A binder for this site on CoA pyrophosphatase from Nitrospinota faces a chemically mixed surface. Nonpolar side chains lie among charged groups and both ends of the target chain, and covering the former risks stripping water from the latter.

Target sequence: MNLNLFSSRLRQNFPLVKEPASMEHSAAVMLILFPYLGRTHVLMIKRAMTLKLHKGEIAFPGGIFEDDDEHLLDTALRETQEEIDLEIPIERVMARMNPVETRTGFIVSPFVTLLDQAPDCRDSFNEDEVEEVLFIPLTPLIATQQRDVGFKREEEMYVYWYERHRIWGASAKMLHQLGELIF

Starting design, a helical minibinder of 64 residues: DEELERRMEEFLRYLREKGADELADAFERLLARVVAKYGNSPEFPEIITNIIEDGLDALEELQQ

The two are predicted to dock like this:
């Protein structure tokens, strides 16, 4: 996958937007893409089994908007630092994809960061919130796309797989947007 | 175009010969989407080549 071509399409289709901080039930996540072992990877995390919500799920780093955040981008940056000890320079954040709604009624804004190299965060993450940091090869991840079995809702639902982990819900909705842009 | 079609067919056949039928099915679906969307695009050869290379890397990782 060619990150330069992807970068151009990303900027054109999903310009970076800093929105007011006043939205109720707002959250933000960071989609981090980077070259690793000669191929583009995406960073995801396995959430700690001790968490109250979404424990053990594979998700993007991120969390709920808080009073000290000025914008949802600040939420994504703060949560990424808190969860995986990764400080992303703001100039590396280049897009915001369309928000998605979670099953619990939160509106999640996905921000996209392109890095020049793999981040050094797989050994320094916050074990209270994260069980594992995953570097997932993007093309085979997107290739696993299937319709979510047993769903007959108006909204199309997809599932993705990494090894034996099922990726679904809001994370799958965001992977779908990413896959439609790249492929 | 004939050359790219041959490369896609050879790639999928190779995956299946190595016993990676699920991987082959996944990549066959992805390639079909890309052909439909980019088949007349000047970007098509590069996109297909990159997908095939990524698929071969995925096969190698699976067999370790």
């Amino acid at each position: 996958m060619n990150l330069n071509l992807f970068s151009s399409r990303l900027r054109q289709n999903f310009p970076l937007v800093k929105e007011p901080a006043s939205m109720e039930h707002s959250a933000a996540v960071m989609l981090i893409l980077f070259p690793y072992l000669g191929r583009t990877h995406v960073l995801m995390i396995k959430r700690a089994m001790t968490l109250k919500l979404h424990k053990g799920e594979i998700a993007f780093p991120g969390g709920i908007f808080e009073d000290d955040d000025e914008h949802l981008l600040d939420t994504a940056l703060r949560e990424t630092q808190e969860e995986i000890d990764l400080e992303i320079p703001i100039e590396r954040v280049m897009a915001r994809m369309n928000p998605v709604e979670t099953r619990t009624g939160f509106i999640v804004s996905p921000f996209v960061t392109l890095l020049d190299q793999a981040p050094d965060c797989r050994d320094s993450f916050n074990e209270d919130e994260v069980e594992e940091v995953l570097f997932i090869p993007l093309t085979p991840l997107i290739a696993t796309q299937q319709r979510d079995v047993g769903f007959k809702r108006e909204e199309e639902m997809y599932v993705y797989w990494y090894e034996r982990h099922r990726i679904w819900g809001a994370s799958a909705k965001m992977l779908h947007q990413l896959g439609e842009l790249i492929f | 175009d004939e050359e790219l079609e041959r490369r896609m067919e050879e790639f999928l056949r190779y995956l299946r010969e190595k016993g990676a039928d699920e991987l082959a099915d996944a990549f066959e679906r992805l390639l079909a989407r890309v052909v439909a969307k980019y088949g007349n695009s000047p970007e098509f050869p590069e996109i297909i080549t990159n997908i095939i290379e990524d698929g071969l890397d995925a096969l190698e990782e699976l067999q370790q």

All structures and outcomes described here come from computation, and none is an experimental measurement. Each variant adds one binder mutation to the best design so far, called the incumbent, and is compared with it.

## Variant 1: Asp57Ala

Taken on its own, Asp57Ala is predicted to favor binding. In helix 3 of the binder, both the old aspartate and the new alanine rest against target Arg39. The aspartate makes no salt bridge there, so alanine may keep the useful contact while shedding an unneeded charge and supporting the helix. This variant becomes the incumbent.

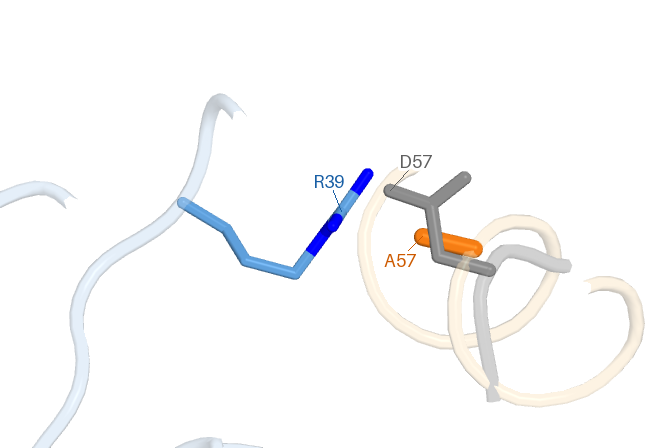
Asp57Ala beside target Arg39, with the old side chain gray, the new one orange and the target in blue. In every panel, a dashed line is a polar contact in that particular model; the description keeps to bonds found in a majority of the models.

## Variant 2: Glu46Asp

Modeling suggests that, upon Glu46Asp, the binder retains about the same affinity for the target. Neither acid at this helix 3 position holds a steady target contact in this comparison, which may explain why the shortening matters little. The incumbent stays.

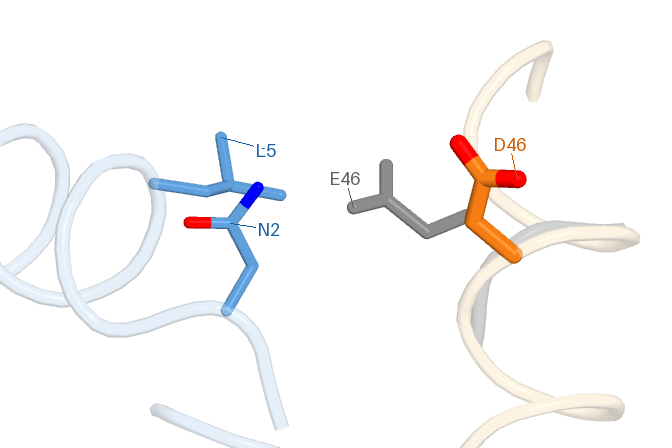
Glu46Asp with target Asn2 and Leu5.

## Variant 3: Lys37Glu

For the Lys37Glu variant, predicted binding deteriorates sharply. Lys37, in helix 2, hydrogen-bonds to the backbone of target Glu180 and Phe183 and lies against the latter. The variant cannot be placed reliably on the target, probably because glutamate cannot donate those bonds and brings negative charge toward an acidic spot. Lysine is kept.

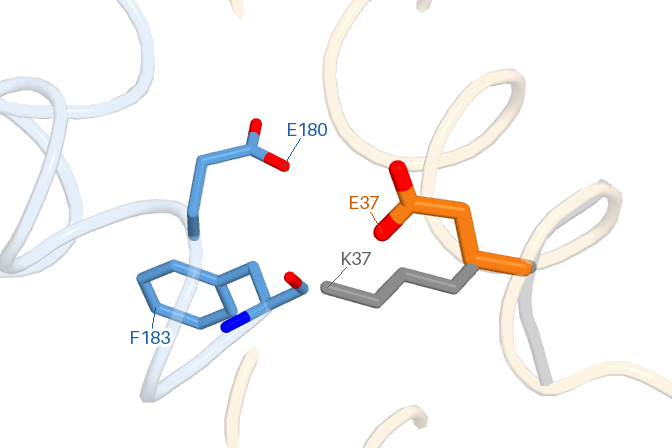
Lys37Glu laid onto the incumbent's pose, with target Glu180 and Phe183.

## Variant 4: Ala58Asp

With the incumbent as the baseline, Ala58Asp greatly lowers computed affinity. Ala58, in helix 3, sits against target Pro140. Aspartate keeps that contact and adds a salt bridge to target Arg39, which also gains a hydrogen bond to the backbone of binder Asp54. These gains do not explain the loss, although burying a carboxylate beside proline may be costly. Alanine is kept.

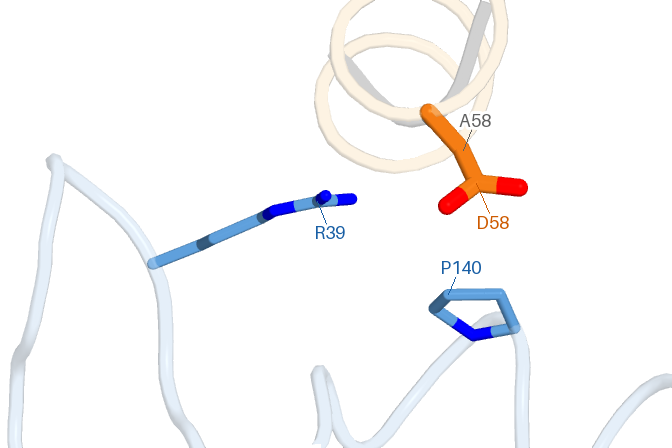
Ala58Asp with target Arg39 and Pro140.

## Variant 5: Asp54Val

The predicted effect of Asp54Val is to weaken binding severely. Asp54, in helix 3, hydrogen-bonds to the backbone of target Met1 and to target Thr139, against which it also packs. With valine, no dependable binding arrangement emerges, plausibly because a nonpolar side chain cannot replace those bonds. The mutation is dropped.

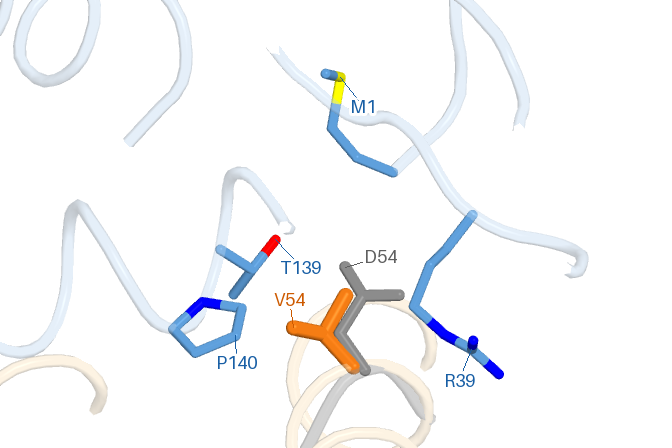
Asp54Val laid onto the incumbent's pose, with target Met1, Arg39, Thr139 and Pro140.

## Variant 6: Ile47Thr

With Ile47Thr, modeled binding weakens. Ile47, in helix 3, only grazes target Arg9, and threonine grazes target Arg9 and Phe183. Elsewhere, binder Tyr38 gains a hydrogen bond to the backbone of target Phe183, while binder Arg33 loses its salt bridge with target Glu180. Reduced nonpolar bulk may be responsible, but such light contacts leave the cause uncertain. Isoleucine stays.

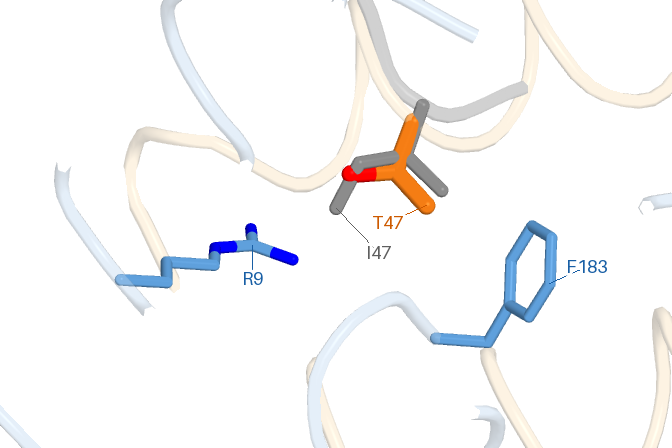
Ile47Thr with target Arg9 and Phe183.

## Variant 7: Tyr38Asn

Taken on its own, Tyr38Asn appears to favor binding in the model. The helix 2 tyrosine packs against target Phe183, whereas asparagine only brushes that residue and target Arg9. The salt bridge from binder Arg33 to target Glu180 is lost as well. The contacts do not account for the gain, though a smaller residue may fit more easily beside the end of the target chain. The mutation joins Asp57Ala in the incumbent.

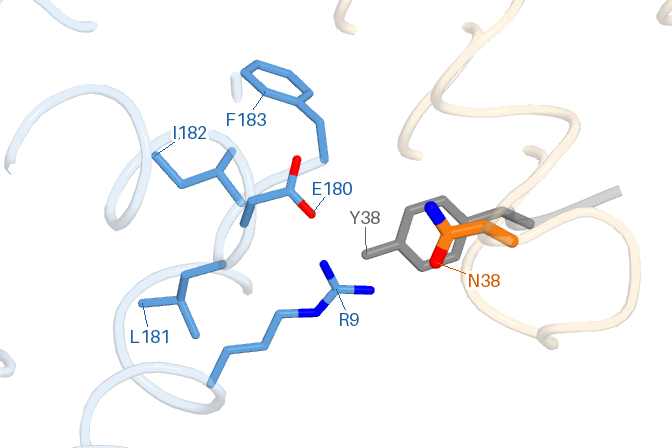
Tyr38Asn with target Arg9 and Glu180 through Phe183.

## Variant 8: Arg33Leu

Modeling suggests that, upon Arg33Leu, the binder loses affinity. In the incumbent, this helix 2 arginine hydrogen-bonds to the backbone of target Ile142 and leans on target Gln145. Leucine makes no lasting target contact, suggesting that the position needs reach and a polar tip. Arginine is retained.

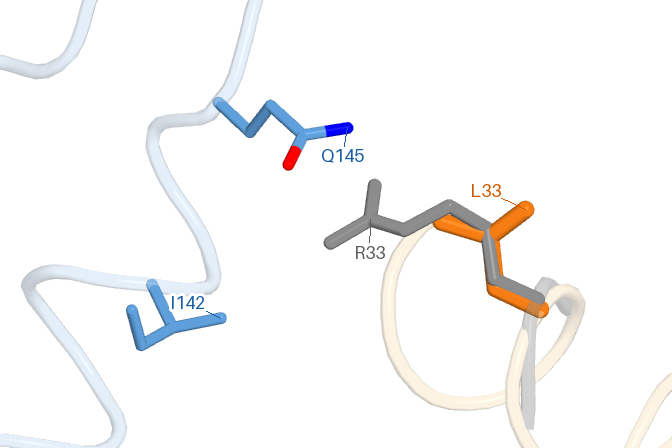
Arg33Leu with target Ile142 and Gln145.

## Variant 9: Glu17Ser

For the Glu17Ser variant, binding is expected to persist essentially unchanged. Position 17 lies in helix 1, where neither side chain engages the target. Binder Glu46 picks up a packing contact with target Asn2, without evident benefit. The mutation is not carried forward.

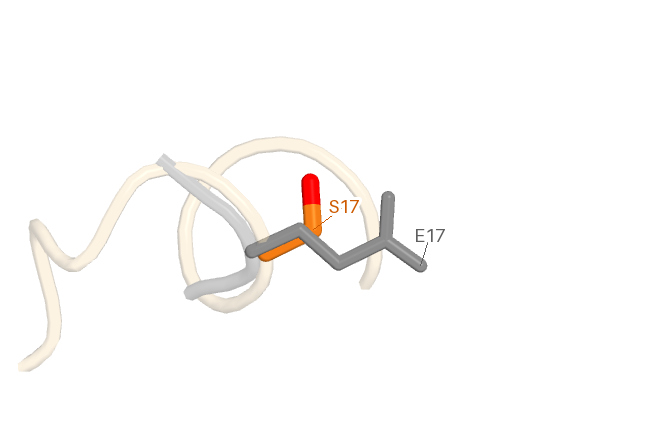
Glu17Ser, with no target residue near enough to be drawn.

## Variant 10: Arg33Lys

Relative to the incumbent, Arg33Lys keeps predicted affinity near baseline. Lysine trades the contacts with target Ile142 and Gln145 for a salt bridge with target Glu180. The backbone of binder Ala57 gains a hydrogen bond to target Arg39, and binder Glu46 loses one to target Asn2. Together with the leucine result, this suggests that either long, positive side chain can find a partner here. The incumbent keeps arginine.

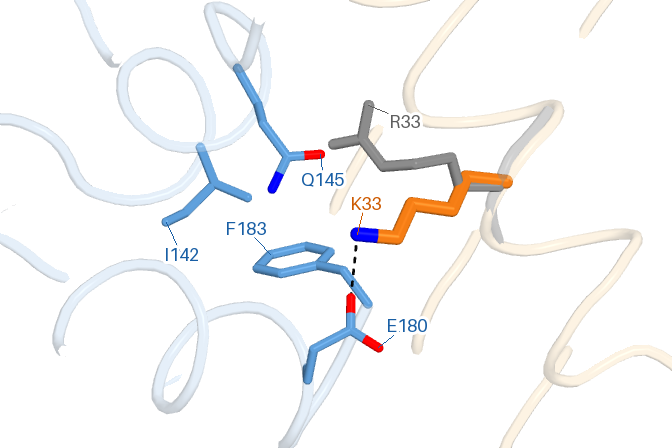
Arg33Lys with target Ile142, Gln145, Glu180 and Phe183.

## Variant 11: Asp54Ile

What Asp54Ile does to predicted binding is weaken it greatly. The incumbent's Asp54 hydrogen-bonds to target Thr139 and the target Met1 backbone, and its own backbone bonds to target Arg39. Like valine, isoleucine leaves the binder without a credible placement. Both are branched and nonpolar, so the likely shared defect is the loss of hydrogen-bond acceptors. Aspartate stays.

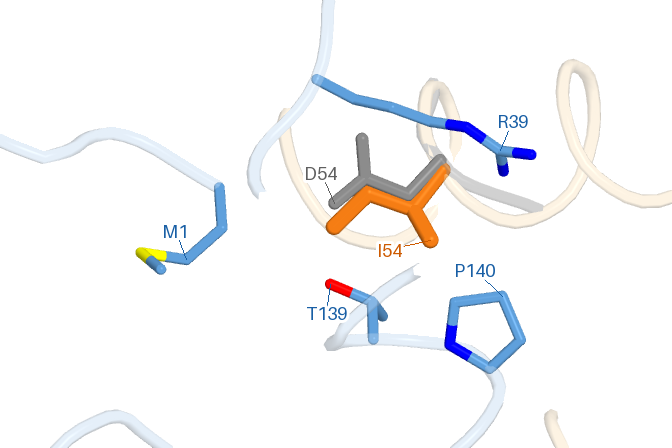
Asp54Ile laid onto the incumbent's pose, with target Met1, Arg39, Thr139 and Pro140.

## Variant 12: Lys37Glu

With Lys37Glu, now on an incumbent containing Asn38, computed binding again weakens sharply. Here lysine forms a salt bridge with target Glu180 in addition to its backbone hydrogen bonds and packing. Glutamate instead places a like charge near that acid, which supports repulsion as a cause. New contacts from binder Arg33 to target Gln145 and from binder Ile47 to target Phe183 do not compensate, and the mutation is dropped.

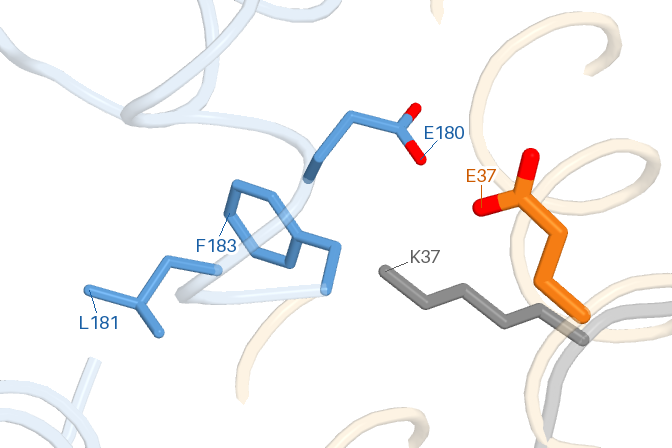
Lys37Glu with target Glu180, Leu181 and Phe183.

## Variant 13: Leu30Asn

Taken on its own, Leu30Asn is predicted to disfavor binding strongly. Leu30, in helix 2, nestles against target Ala143 and Phe183, while the asparagine variant yields no trustworthy model of the complex. A shorter, polar amide is presumably a poor cover for this hydrophobic patch. Leucine is retained.

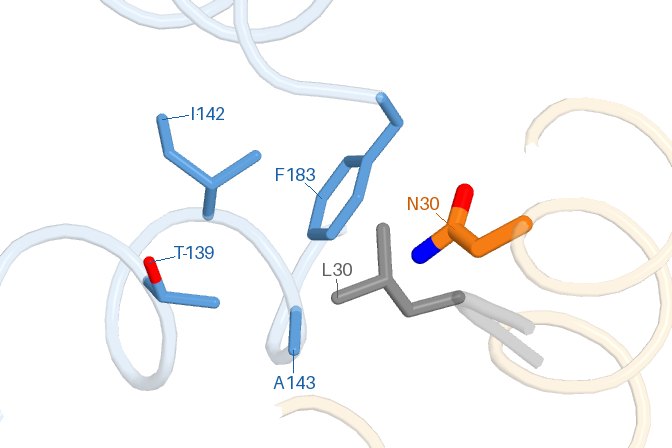
Leu30Asn with target Thr139, Ile142, Ala143 and Phe183.

## Variant 14: Ile47Met

Modeling suggests that Ile47Met leaves the binder with similar affinity. Isoleucine now skims target Leu5, Arg9, Ile182 and Phe183, whereas methionine settles against Phe183. Given the earlier loss with threonine, nonpolar bulk seems to matter more here than exact shape. The incumbent is unchanged.

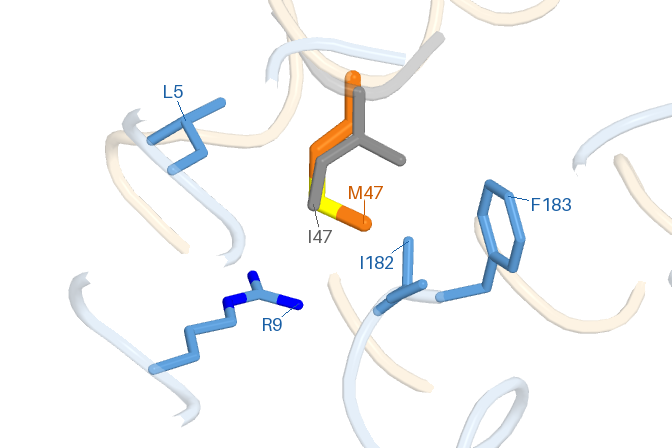
Ile47Met with target Leu5, Arg9, Ile182 and Phe183.

## Variant 15: Val34Ala

For the Val34Ala variant, predicted binding improves. The helix 2 valine packs against target Phe183, while alanine makes only glancing contact with target Ile182 and Phe183. Binder Leu30 now reaches target Ile142, and binder Arg33 hydrogen-bonds to target Gln145 and lies against target Phe183.

In exchange, binder Lys37 loses its hydrogen bond to the target Phe183 backbone, binder Glu46 its bond to target Asn2, and binder Ile51 its contact with target Thr139. The smaller, helix-favoring residue may let its neighbors seat better overall. This variant becomes the incumbent.

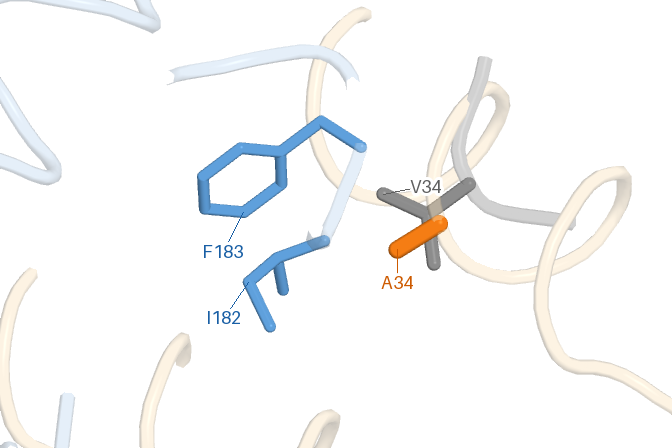
Val34Ala with target Ile182 and Phe183.

## Variant 16: Asn50Gly

Against the incumbent, Asn50Gly holds computed affinity at about baseline. Asn50, in helix 3, packs against target Met1 and hydrogen-bonds to the backbone of target Asn2, whereas glycine scarcely meets Met1. Binder Asp54 gains packing with that methionine as binder Ile51 loses it. The asparagine's contacts thus seem dispensable, but the mutation is not adopted.

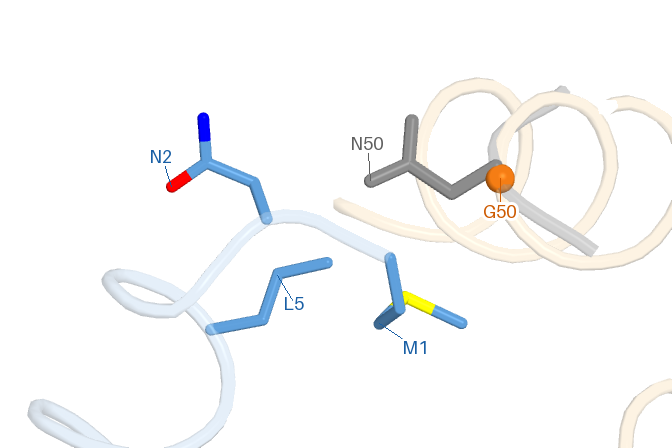
Asn50Gly with target Met1, Asn2 and Leu5.

## Final design and target preferences

The best design is Val34Ala/Tyr38Asn/Asp57Ala, which is predicted to bind far better than the starting design and has a confidently modeled interface.

Final sequence: DEELERRMEEFLRYLREKGADELADAFERLLARAVAKNGNSPEFPEIITNIIEDGLAALEELQQ

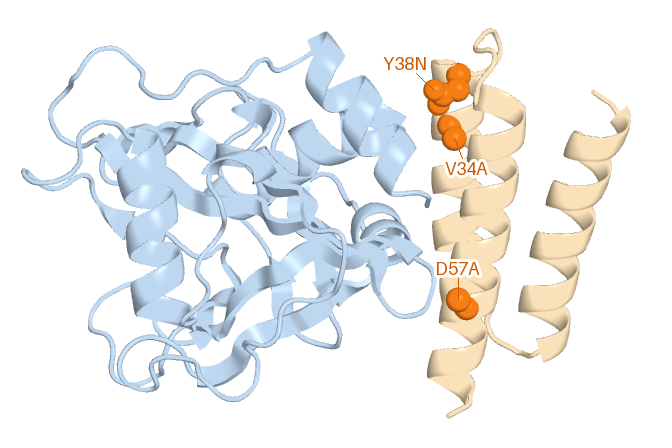
The final complex, with the target pale blue, the binder pale orange and side chains that differ from the start as orange spheres.

The predictions favor an interface carried by binder helices 2 and 3, with particular weight on positions 30, 37 and 54. Position 30 calls for a hydrophobic residue such as leucine against target Ile142, Ala143 and Phe183. Position 37 suits a positive hydrogen-bond donor, lysine, at target Glu180, and position 54 an acceptor, aspartate, at target Met1 and Thr139. In support, arginine or lysine serves at position 33, and isoleucine or methionine at 47.

The final model also shows nonpolar packing by binder Ala26, Phe27 and Ile51, and salt bridges from binder Glu43 and Glu61 to target Arg9 and Arg39, respectively. No variant tests their importance.

Smaller side chains are favored at binder positions 34 and 38, near the end of the target chain, and alanine is preferred to aspartate at 57 and 58. The predictions argue against an acid at 37 or 58, a branched nonpolar residue at 54, a small polar residue at 30 or 47, and leucine at 33. An added salt bridge is no guarantee of better predicted binding, and trimming a side chain can help even when its own contacts diminish.